The target is a toxin from Paraglaciecola sp. MB-3u-78, possibly a single domain of it. Its site spans a helix near the N-terminus, neighbouring strands and loops, and the C-terminal tail.

Target sequence: MKYKLHQEAIEDLKEIGRYTLKHHGKNQRNIYLQGINKHFESLADMPLMGRPRNEIKEGYYSSEYKKHVIFYLIQENFIEVLGVLHETMLPERHL

The binder is an antibody Fv, starting from: VH: QVQLKESGPGLVAPSQSLSITCTVSGFSLTDYDVHWVRQPPGKGLEWLGVIYDDDDTKYNSALMSRVSISKDNSKSQVFLKMKSLQTDDTAMYYCARLDISRTYYSEREEYWGQGTSVTVSS VL: QAVVTQESALTTSPGETVTLTCRSSTGAVGILHGANWVQEKPDHLFTGLIGGISNRFPGVPARFSGSLIGDKAALTITGAQTEDEAIYFCALRYNGEYVFGGGTKLTVL

Structure prediction before any mutation:
């Protein structure tokens, strides 16, 4: 199964790239963005490994990667990545 | 103390171009994004665009590329340019340091300039 | 382009709880739109209140809270005060762009 990025997710990755470049340097930005992309591939291979988020919207799933949470939809032949949010943006906070 | 201050022409003729300068203090333009927002008389706010800390830009797609944002980091200045002004471009124009990211967490502070009035008169 | 709709005016009294809403023309407002709230007081004094739907900015009184209610983003003022009389704007995110609502004029008595 493949993954597709919604335009919002592309904008999120650009923001993450700017932040990690500024604060951690070029090598860490590249490592972090490659890690996120590998995680997208893992989710495409096992879409149900993520957490259902129907309390947010019917059909939504989420999966954590380090400090970020990936939101996605499961389609017939692919997953659609909707956004990549910092963990502090979740409405529920676990202590 | 963080401040942003807009300086613009006040009155502009239709079909002409607008240039507004935002002078910032208390922070570096290499550390923070700066947004442009306008408010037509008696109406709500309209986001015009952003210039990021790395000089990349994003614009309100509804403005059909009439908007251009640039900056001079060494002078602490951000520039808004709009072309082909019409009377409905009459508004208060603001620069602002907004905290609207969803991909990183900072101190989550917002600062707005006082605004500058631009009237497009035929 | 998306249209963001707010109540044009609401009236409340000191000590009451009031909820302002923010609706999207594209459908339900969700976590991926975010929702920022900003207060405008006379002489174009803008103060950010809420970002990321529910994250209160530093220095903003605890009586202000943000949430999702049904298909809308909401700003709730629990125990409204007379100084809360202002215009309140919400902003939603679409493809890295921001769309403001028309603003709600809140009158406190």
């Amino acid at each position: 199964m493949k993954y597709k990025l919604h335009q919002e997710a592309i904008e999120d990755l650009k923001e993450i790239g700017r932040y990690t470049l500024k604060h951690h340097g070029k090598n860490q930005r590249n490592i972090y963005l490659q890690g996120i992309n590998k995680h997208f591939e893992s989710l495409a291979d096992m879409p149900l490994m993520g957490r259902p988020r129907n309390e947010i919207k019917e059909g939504y799933y989420s999966s954590e990667y380090k400090k970020h949470v990936i939101f996605y939809l499961i389609q017939e032949n692919f997953i659609e990545v909707l956004g990549v949010l910092h963990e502090t943006m979740l409405p529920e906070r676990h202590l | 103390q963080v401040q942003l201050k807009e300086s613009g022409p006040g009155l502009v003729a239709p079909s002409q171009s607008l240039s507004i300068t935002c002078t910032v203090s208390g922070f570096s333009l290499t550390d923070y994004d700066v947004h442009w927002v306008r408010q037509p008389p008696g109406k709500g706010l309209e986001w015009l665009g952003v210039i990021y800390d790395d000089d990349d830009t994003k614009y309100n797609s509804a403005l059909m590329s009439r908007v251009s944002i640039s900056k001079d980091n060494s002078k602490s200045q951000v520039f808004l340019k709009m072309k082909s002004l019409q009377t409905d471009d009459t508004a208060m124009y603001y620069c602002a340091r907004l905290d609207i990211s969803r991909t990183y967490y900072s101190e989550r502070e917002e600062y707005w300039g006082q605004g500058t009035s631009v009237t497009v008169s035929s | 382009q998306a249209v963001v709709t707010q109540e044009s005016a609401l009236t409340t009294s000191p000590g009451e709880t009031v909820t302002l809403t923010c609706r999207s023309s594209t459908g339900a407002v969700g976590i991926l739109h975010g929702a920022n709230w900003v207060q405008e007081k006379p002489d174009h004094l803008f103060t950010g209140l809420i970002g990321g739907i529910s994250n209160r900015f530093p220095g903003v009184p605890a009586r202000f809270s943000g949430s999702l209610i049904g298909d809308k983003a909401a700003l709730t003022i629990t125990g409204a005060q007379t100084e809360d009389e202002a215009i309140y704007f919400c902003a939603l995110r679409y493809n890295g762009e921001y769309v403001f609502g028309g603003g709600t004029k809140l009158t406190v008595l």

All structures and binding outcomes here are computed predictions, with no assay behind them. H: and L: mark the antibody's heavy and light chains, each numbered sequentially; unprefixed residues belong to the target. Each mutant is built on and compared with the reference, the best design so far.

## Mutant 1

Suppose H:Tyr52→Asp/L:Ile31→Glu/L:Tyr94→Ser were present. Would the antibody become a poorer binder?

No, it is predicted to be a better one. In CDR-H2, H:Tyr52 rests against Arg18, whereas aspartate forms salt bridges with Lys14 and Arg18. In CDR-L1, L:Glu31 gives up some hydrophobic contact but pairs with Arg53 and Arg93. L:Tyr94 only grazes Glu8, and serine makes no lasting contact. Matching the target's positive charges plausibly explains the gain. All three mutations enter the reference.

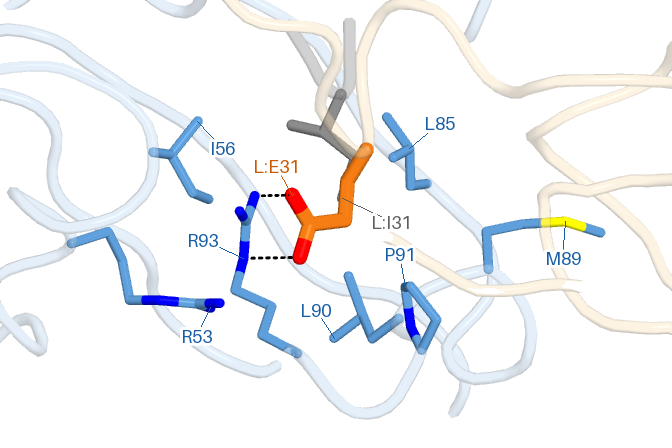
L:Ile31→Glu near Arg53, Ile56 and Arg93, with the old side chain gray, the new one orange and target residues blue. Here and below, any dashes link polar atoms that lie close in one sampled model; only those that persist from model to model count as bonds in the text.

## Mutant 2

Would L:Gly30→Glu/L:Leu32→Ser disrupt binding?

Yes, severely, in the prediction. L:Gly30 only brushes Arg93, but L:Leu32 fills a hydrophobic patch of Tyr60, Phe71, Leu82 and Leu85, which a small polar serine would suit poorly. The mutant has no reliable docked position, so this explanation is tentative. The reference stands.

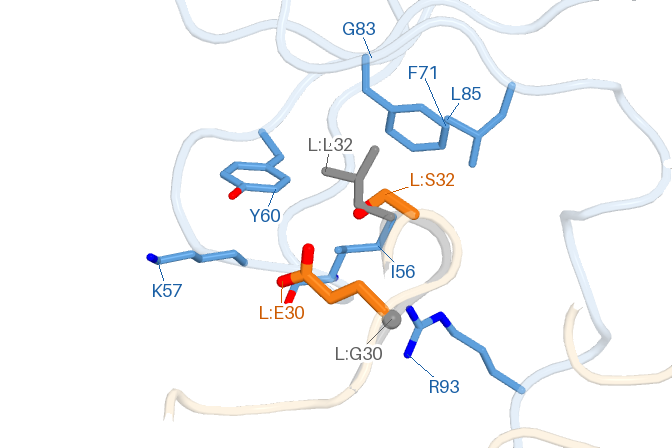
L:Gly30→Glu/L:Leu32→Ser overlaid on the earlier pose, near Tyr60, Phe71, Leu85 and Arg93.

## Mutant 3

Is binding impaired by H:Asp31→Tyr/H:Ser101→Asp/L:Ser54→Leu?

Yes, the model finds it impaired. In CDR-H3, H:Ser101 hydrogen-bonds to Glu15; aspartate reaches Arg18 but puts a like charge beside Glu15, a possible cause. Position H:31 loses its backbone hydrogen bond to Lys22, and L:Leu54 finds no partner. The pose shifts, breaking the backbone pairing of H:Arg102 with His86. Nothing is kept.

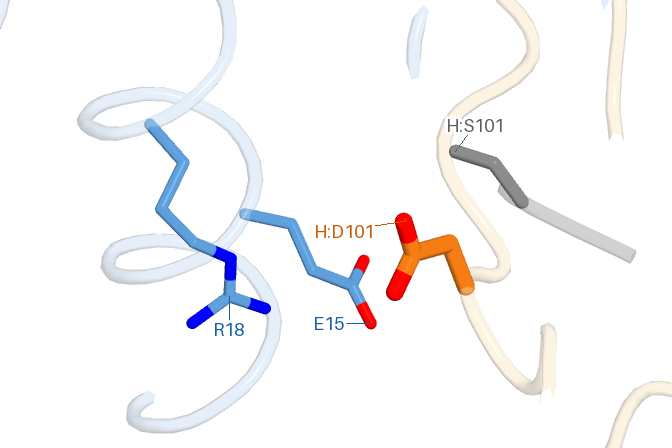
H:Ser101→Asp beside Glu15 and Arg18.

## Mutant 4

Would you expect H:Thr103→Tyr/L:Gly52→Tyr/L:Asn55→Phe to destabilise the complex?

Yes, strong destabilisation is expected. H:Thr103 nestles against Asp12, Glu15 and Ile16, hydrogen-bonding to Glu15 and, through its backbone, His68. Tyrosine loses both bonds, perhaps because it is too bulky. The new CDR-L2 rings both meet Met89, but the bond from L:Asn55 to the Thr88 backbone disappears. The reference is unchanged.

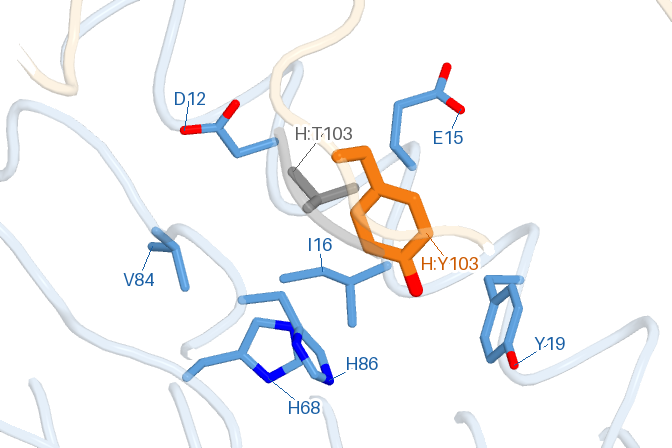
H:Thr103→Tyr among Asp12, Glu15, Ile16, Tyr19 and His68.

## Mutant 5

Suppose H:Arg108→Phe/L:Glu31→Gln were present. Would this be a poorer binder?

Yes, a poorer one, as modelled. Neither residue at H:108 engages the target. L:Gln31 keeps glutamate's shape and bonds to the Pro91 backbone, but cannot form the salt bridges with Arg53 and Arg93. The missing charge is the likelier cause, and the mutant is dropped.

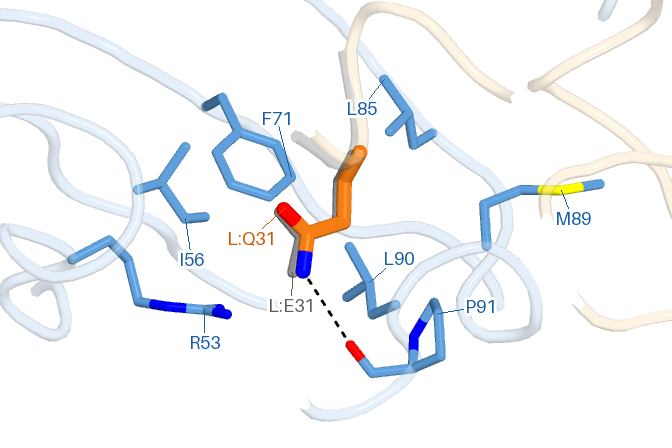
L:Glu31→Gln near Arg53, Ile56, Leu90 and Pro91.

## Mutant 6

Would H:Asp56→Glu/H:Tyr104→Thr/L:Asn95→Glu disrupt binding?

No, predicted binding looks undisturbed. H:Glu56 loses aspartate's salt bridge to Lys14, and H:Thr104 keeps tyrosine's contact with Tyr19 but not Glu15. In CDR-L3, L:Glu95 adds a hydrogen bond from its backbone to Glu8. These changes may be minor or may cancel. The reference stays.

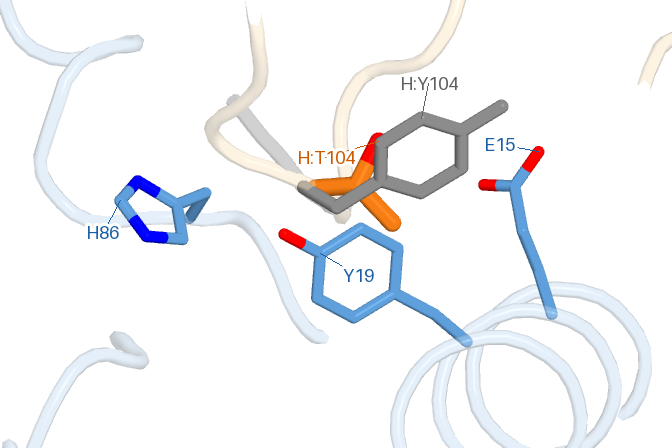
H:Tyr104→Thr near Glu15, Tyr19 and His86.

## Mutant 7

Is binding impaired by H:Asp52→Glu/H:Ser101→Pro/H:Tyr105→Asn?

No, it is computed to be preserved. H:Glu52 still pairs with Lys14 and Arg18, though close to the like-charged Glu11. Proline loses serine's bond to Glu15, but the backbones of H:Arg102 and H:Thr103 bond there instead, perhaps compensating. H:Asn105 trades tyrosine's His86 contact for Met89 and a hydrogen bond to Thr88. None is carried forward.

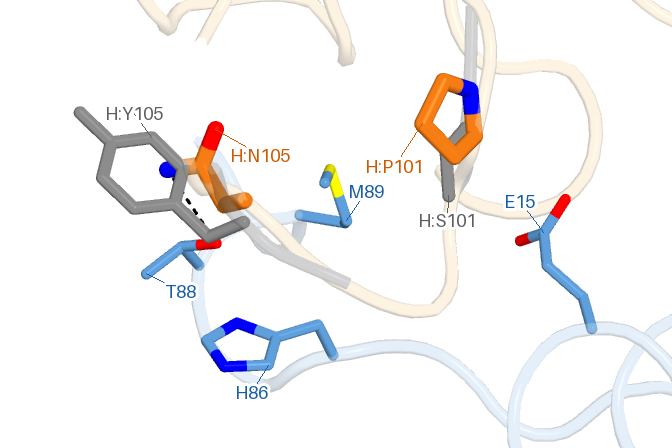
H:Ser101→Pro/H:Tyr105→Asn near Glu15, His86, Thr88 and Met89.

## Mutant 8

Would you expect H:Asp54→Glu/H:Asp56→His/H:Arg102→Lys to destabilise the complex?

Yes, the prediction is a less stable complex. H:Lys102 reproduces arginine's contacts, including salt bridges to Glu8 and Asp12. H:Glu54 loses an already faint contact, and H:His56 gives up the Lys14 bridge. That bridge also goes in mutant 6 without net harm, so further losses, H:Asp52 with Arg18 and L:Glu31 with Arg53, may contribute. The reference holds.

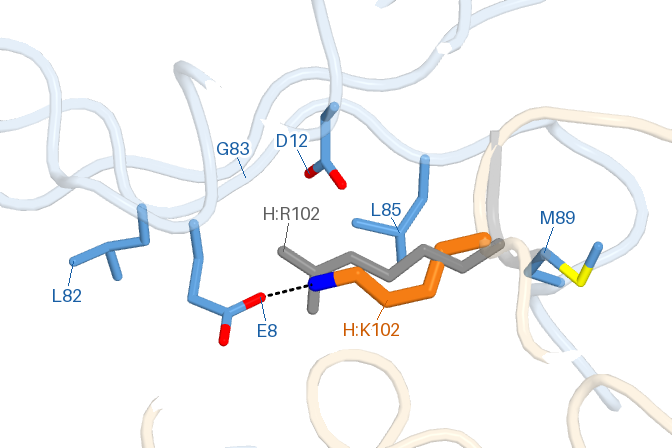
H:Arg102→Lys near Glu8, Asp12 and Leu85.

## Mutant 9

Suppose H:Tyr105→Pro/H:Arg108→Glu/L:Gly34→Ser were present. Would the antibody bind more poorly?

No, it is expected to bind better. H:Pro105 keeps tyrosine's contact with His86 but leaves Thr88; the other two positions stay clear of the target. Nearby, H:Arg102 gains a hydrogen bond to the Leu82 backbone and H:Tyr104 meets Ile16, although H:Asp52 loses its Arg18 bridge. Proline may stiffen CDR-H3 in a useful shape, but its effect is not isolated. This becomes the reference.

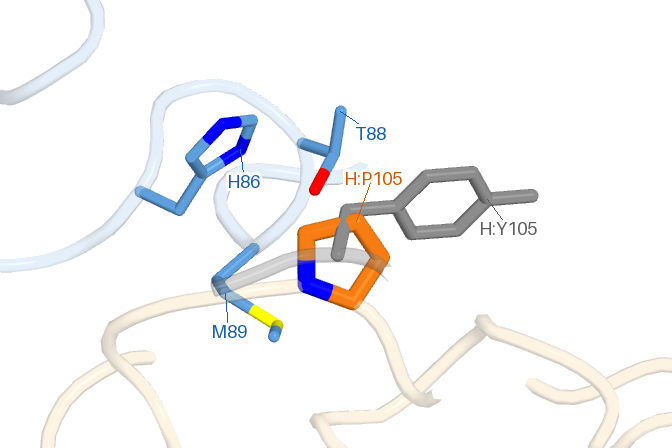
H:Tyr105→Pro beside His86, Thr88 and Met89.

## Mutant 10

Would H:Ser101→Arg/L:Leu32→Ser/L:Asn55→Tyr disrupt binding?

Yes, modelled binding is badly disrupted. L:Ser32 abandons leucine's hydrophobic patch, and neighbouring L:Glu31 lifts off Ile56 and Leu90. H:Arg101 lies against Glu15 without serine's hydrogen bond, while L:Tyr55, like asparagine, only skims Met89. The vacated patch is the clearest suspect. The reference remains.

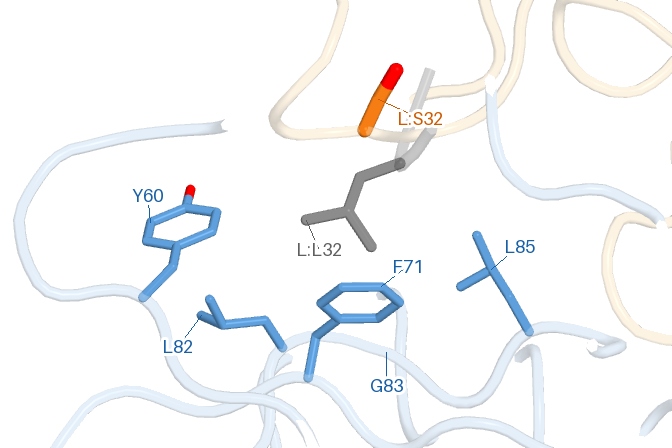
L:Leu32→Ser facing Tyr60, Phe71, Leu82 and Leu85.

## Mutant 11

Is binding impaired by L:Leu32→Ser/L:Asn55→Tyr?

Yes, it is predicted to be impaired. Serine again leaves the patch and tyrosine adds little; new contacts from L:His33 to Leu85 and Pro91 apparently cannot compensate. The drop is smaller than in mutant 10, suggesting that H:Arg101 adds to the harm in that setting. Neither mutation is kept.

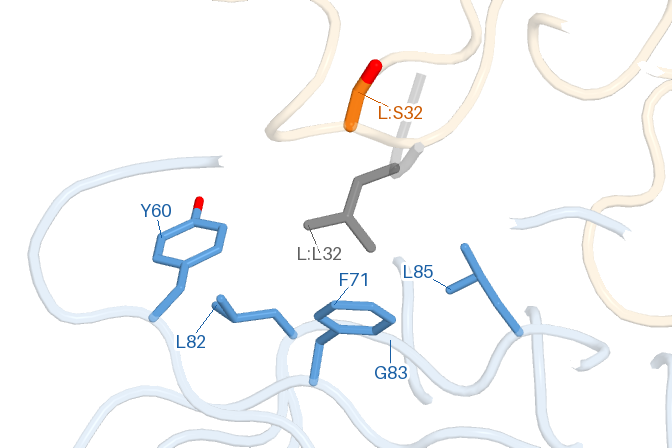
L:Leu32→Ser near Tyr60, Phe71, Leu82 and Leu85.

## Mutant 12

Would you expect H:Arg102→Gln/H:Glu107→Met/L:Glu31→Tyr to destabilise the complex?

Yes, the model destabilises it greatly. H:Gln102 hydrogen-bonds to Asp12 but loses arginine's salt bridges to Glu8 and Asp12 and its bond to the Leu82 backbone. H:Met107 cannot keep glutamate's bond to Tyr19, and L:Tyr31 forfeits the Arg93 bridge. Losing charge pairs on both chains probably adds up. The reference stands.

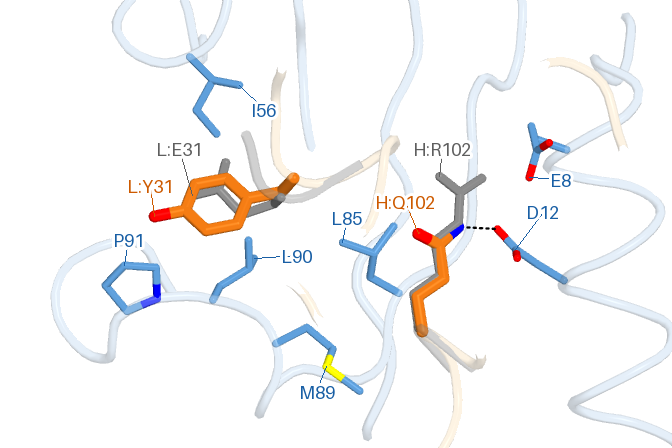
H:Arg102→Gln/L:Glu31→Tyr with Glu8, Asp12, Ile56, Leu90 and Pro91.

## Mutant 13

Suppose H:Ser101→Arg/L:Ile53→Ala were present. Would this be a poorer binder?

No, a better one is predicted. H:Arg101 again replaces a hydrogen bond to Glu15 with packing. In CDR-L2, alanine keeps isoleucine's contact with Pro91, which L:Glu31 and L:Ser54 now also reach, while H:Pro105 meets Met89. The smaller side chain may let the target's tail settle closer. Given mutants 10 and 11, arginine cannot be assumed to help. Both mutations join the reference.

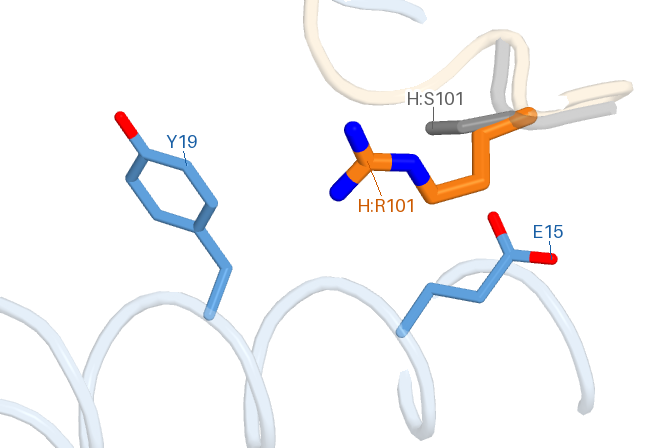
H:Ser101→Arg beside Glu15 and Tyr19.

## Mutant 14

Would H:Arg101→Asn/L:Gly52→Glu/L:Ala53→Ile disrupt binding?

Yes, the computed disruption is large. H:Asn101 still touches Glu15, L:Ile53 still touches Pro91, and L:Glu52 presses on Met89, which glycine only grazes. These contacts do not explain the drop, though an unpaired charge against methionine could be costly. The mutant is set aside.

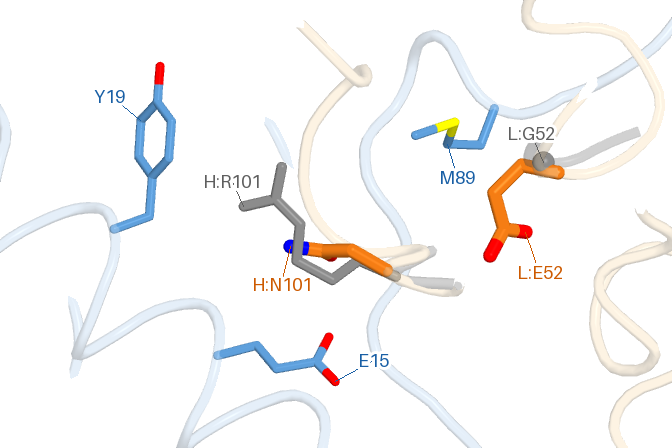
H:Arg101→Asn/L:Gly52→Glu near Glu15, Tyr19 and Met89.

## Mutant 15

Is binding impaired by H:Tyr104→Arg/L:Glu31→Ile?

Yes, heavily, according to the model. H:Tyr104 lies among Ile16, Tyr19, His68 and His86, and arginine retains only Tyr19. L:Ile31 regains hydrophobic contacts but loses the Arg53 and Arg93 bridges, while CDR-L2 slips off Pro91. Either mutation could be responsible, and neither is kept.

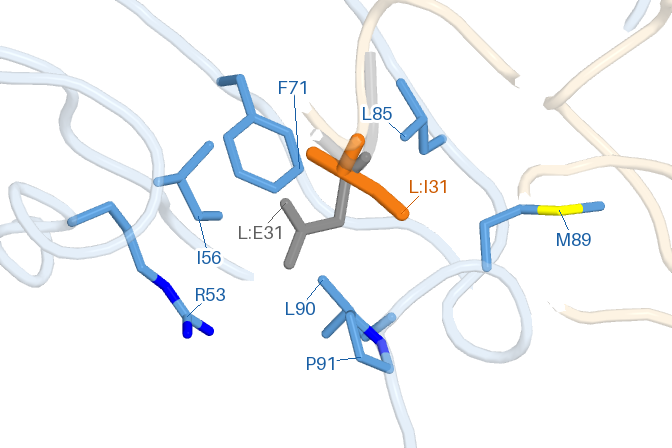
L:Glu31→Ile near Arg53, Ile56, Phe71, Leu85 and Pro91.

## Mutant 16

Would you expect H:Asp54→Thr/H:Lys58→Leu/L:Leu32→Val to destabilise the complex?

Yes, a far less stable complex is predicted. Valine is hydrophobic but shorter than leucine, and it leaves the patch, which L:Val29 partly takes over. H:Leu58 loosens lysine's contact with Glu11, and H:Thr54 loses a faint one with Arg18. Reach at L:32 seems to matter as well as hydrophobicity. The reference is retained.

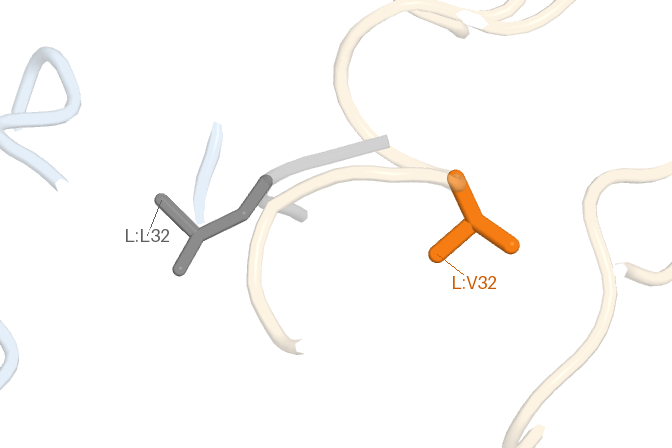
L:Leu32→Val with the old binder overlaid on the new pose, and no target residue near enough to draw.

## Mutant 17

Suppose L:Ser94→Asp/L:Asn95→Thr were present. Would the antibody become a poorer binder?

No, it is modelled as about as good as before. Both original CDR-L3 residues merely brush Glu8; threonine does likewise and aspartate makes no lasting contact. L:Arg93 gains a salt bridge to Glu15 without evident benefit. This edge appears tolerant, and the reference stays.

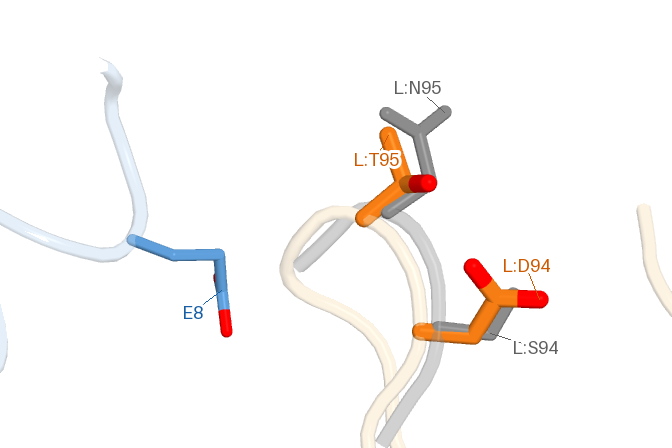
L:Ser94→Asp/L:Asn95→Thr beside Glu8.

## What the predictions favor

The best design is mutant 13, which includes the mutations of mutants 1 and 9. It is predicted to bind far better than the start, with a confidently modelled interface.

Final sequence: VH: QVQLKESGPGLVAPSQSLSITCTVSGFSLTDYDVHWVRQPPGKGLEWLGVIDDDDDTKYNSALMSRVSISKDNSKSQVFLKMKSLQTDDTAMYYCARLDIRRTYPSEEEEYWGQGTSVTVSS VL: QAVVTQESALTTSPGETVTLTCRSSTGAVGELHSANWVQEKPDHLFTGLIGGASNRFPGVPARFSGSLIGDKAALTITGAQTEDEAIYFCALRSNGEYVFGGGTKLTVL

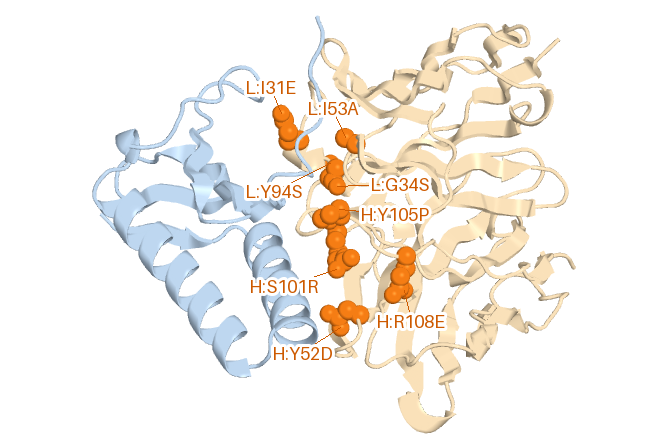
The final complex, with the target pale blue, the binder pale orange and side chains that differ from the start as orange spheres.

Because mutations come in groups, preferences at single positions are inferences. On the light chain, the predictions favor leucine at L:32, long and hydrophobic enough to reach Tyr60, Phe71, Leu82 and Leu85, and glutamate at L:31 to pair with Arg53 and Arg93. Small residues at L:52 and L:53 appear to suit Met89 and Pro91, while framework residues L:Leu68 and L:Gly70 pair with the tail's backbone.

On the heavy chain, they favor an acid at H:52 facing Lys14 and Arg18, a positive charge at H:102 facing Asp12, and a compact hydrogen-bonding residue at H:103 beside Glu15. Tyrosine at H:104 and proline at H:105 fit around His86, although an earlier reference tolerates threonine and asparagine there, respectively. Positions L:94 and L:95 are permissive.

The changes to avoid are shortening L:32, removing the charge at L:31 or H:102, adding bulk at H:103 or L:52, and placing an acid at H:101 next to Glu15.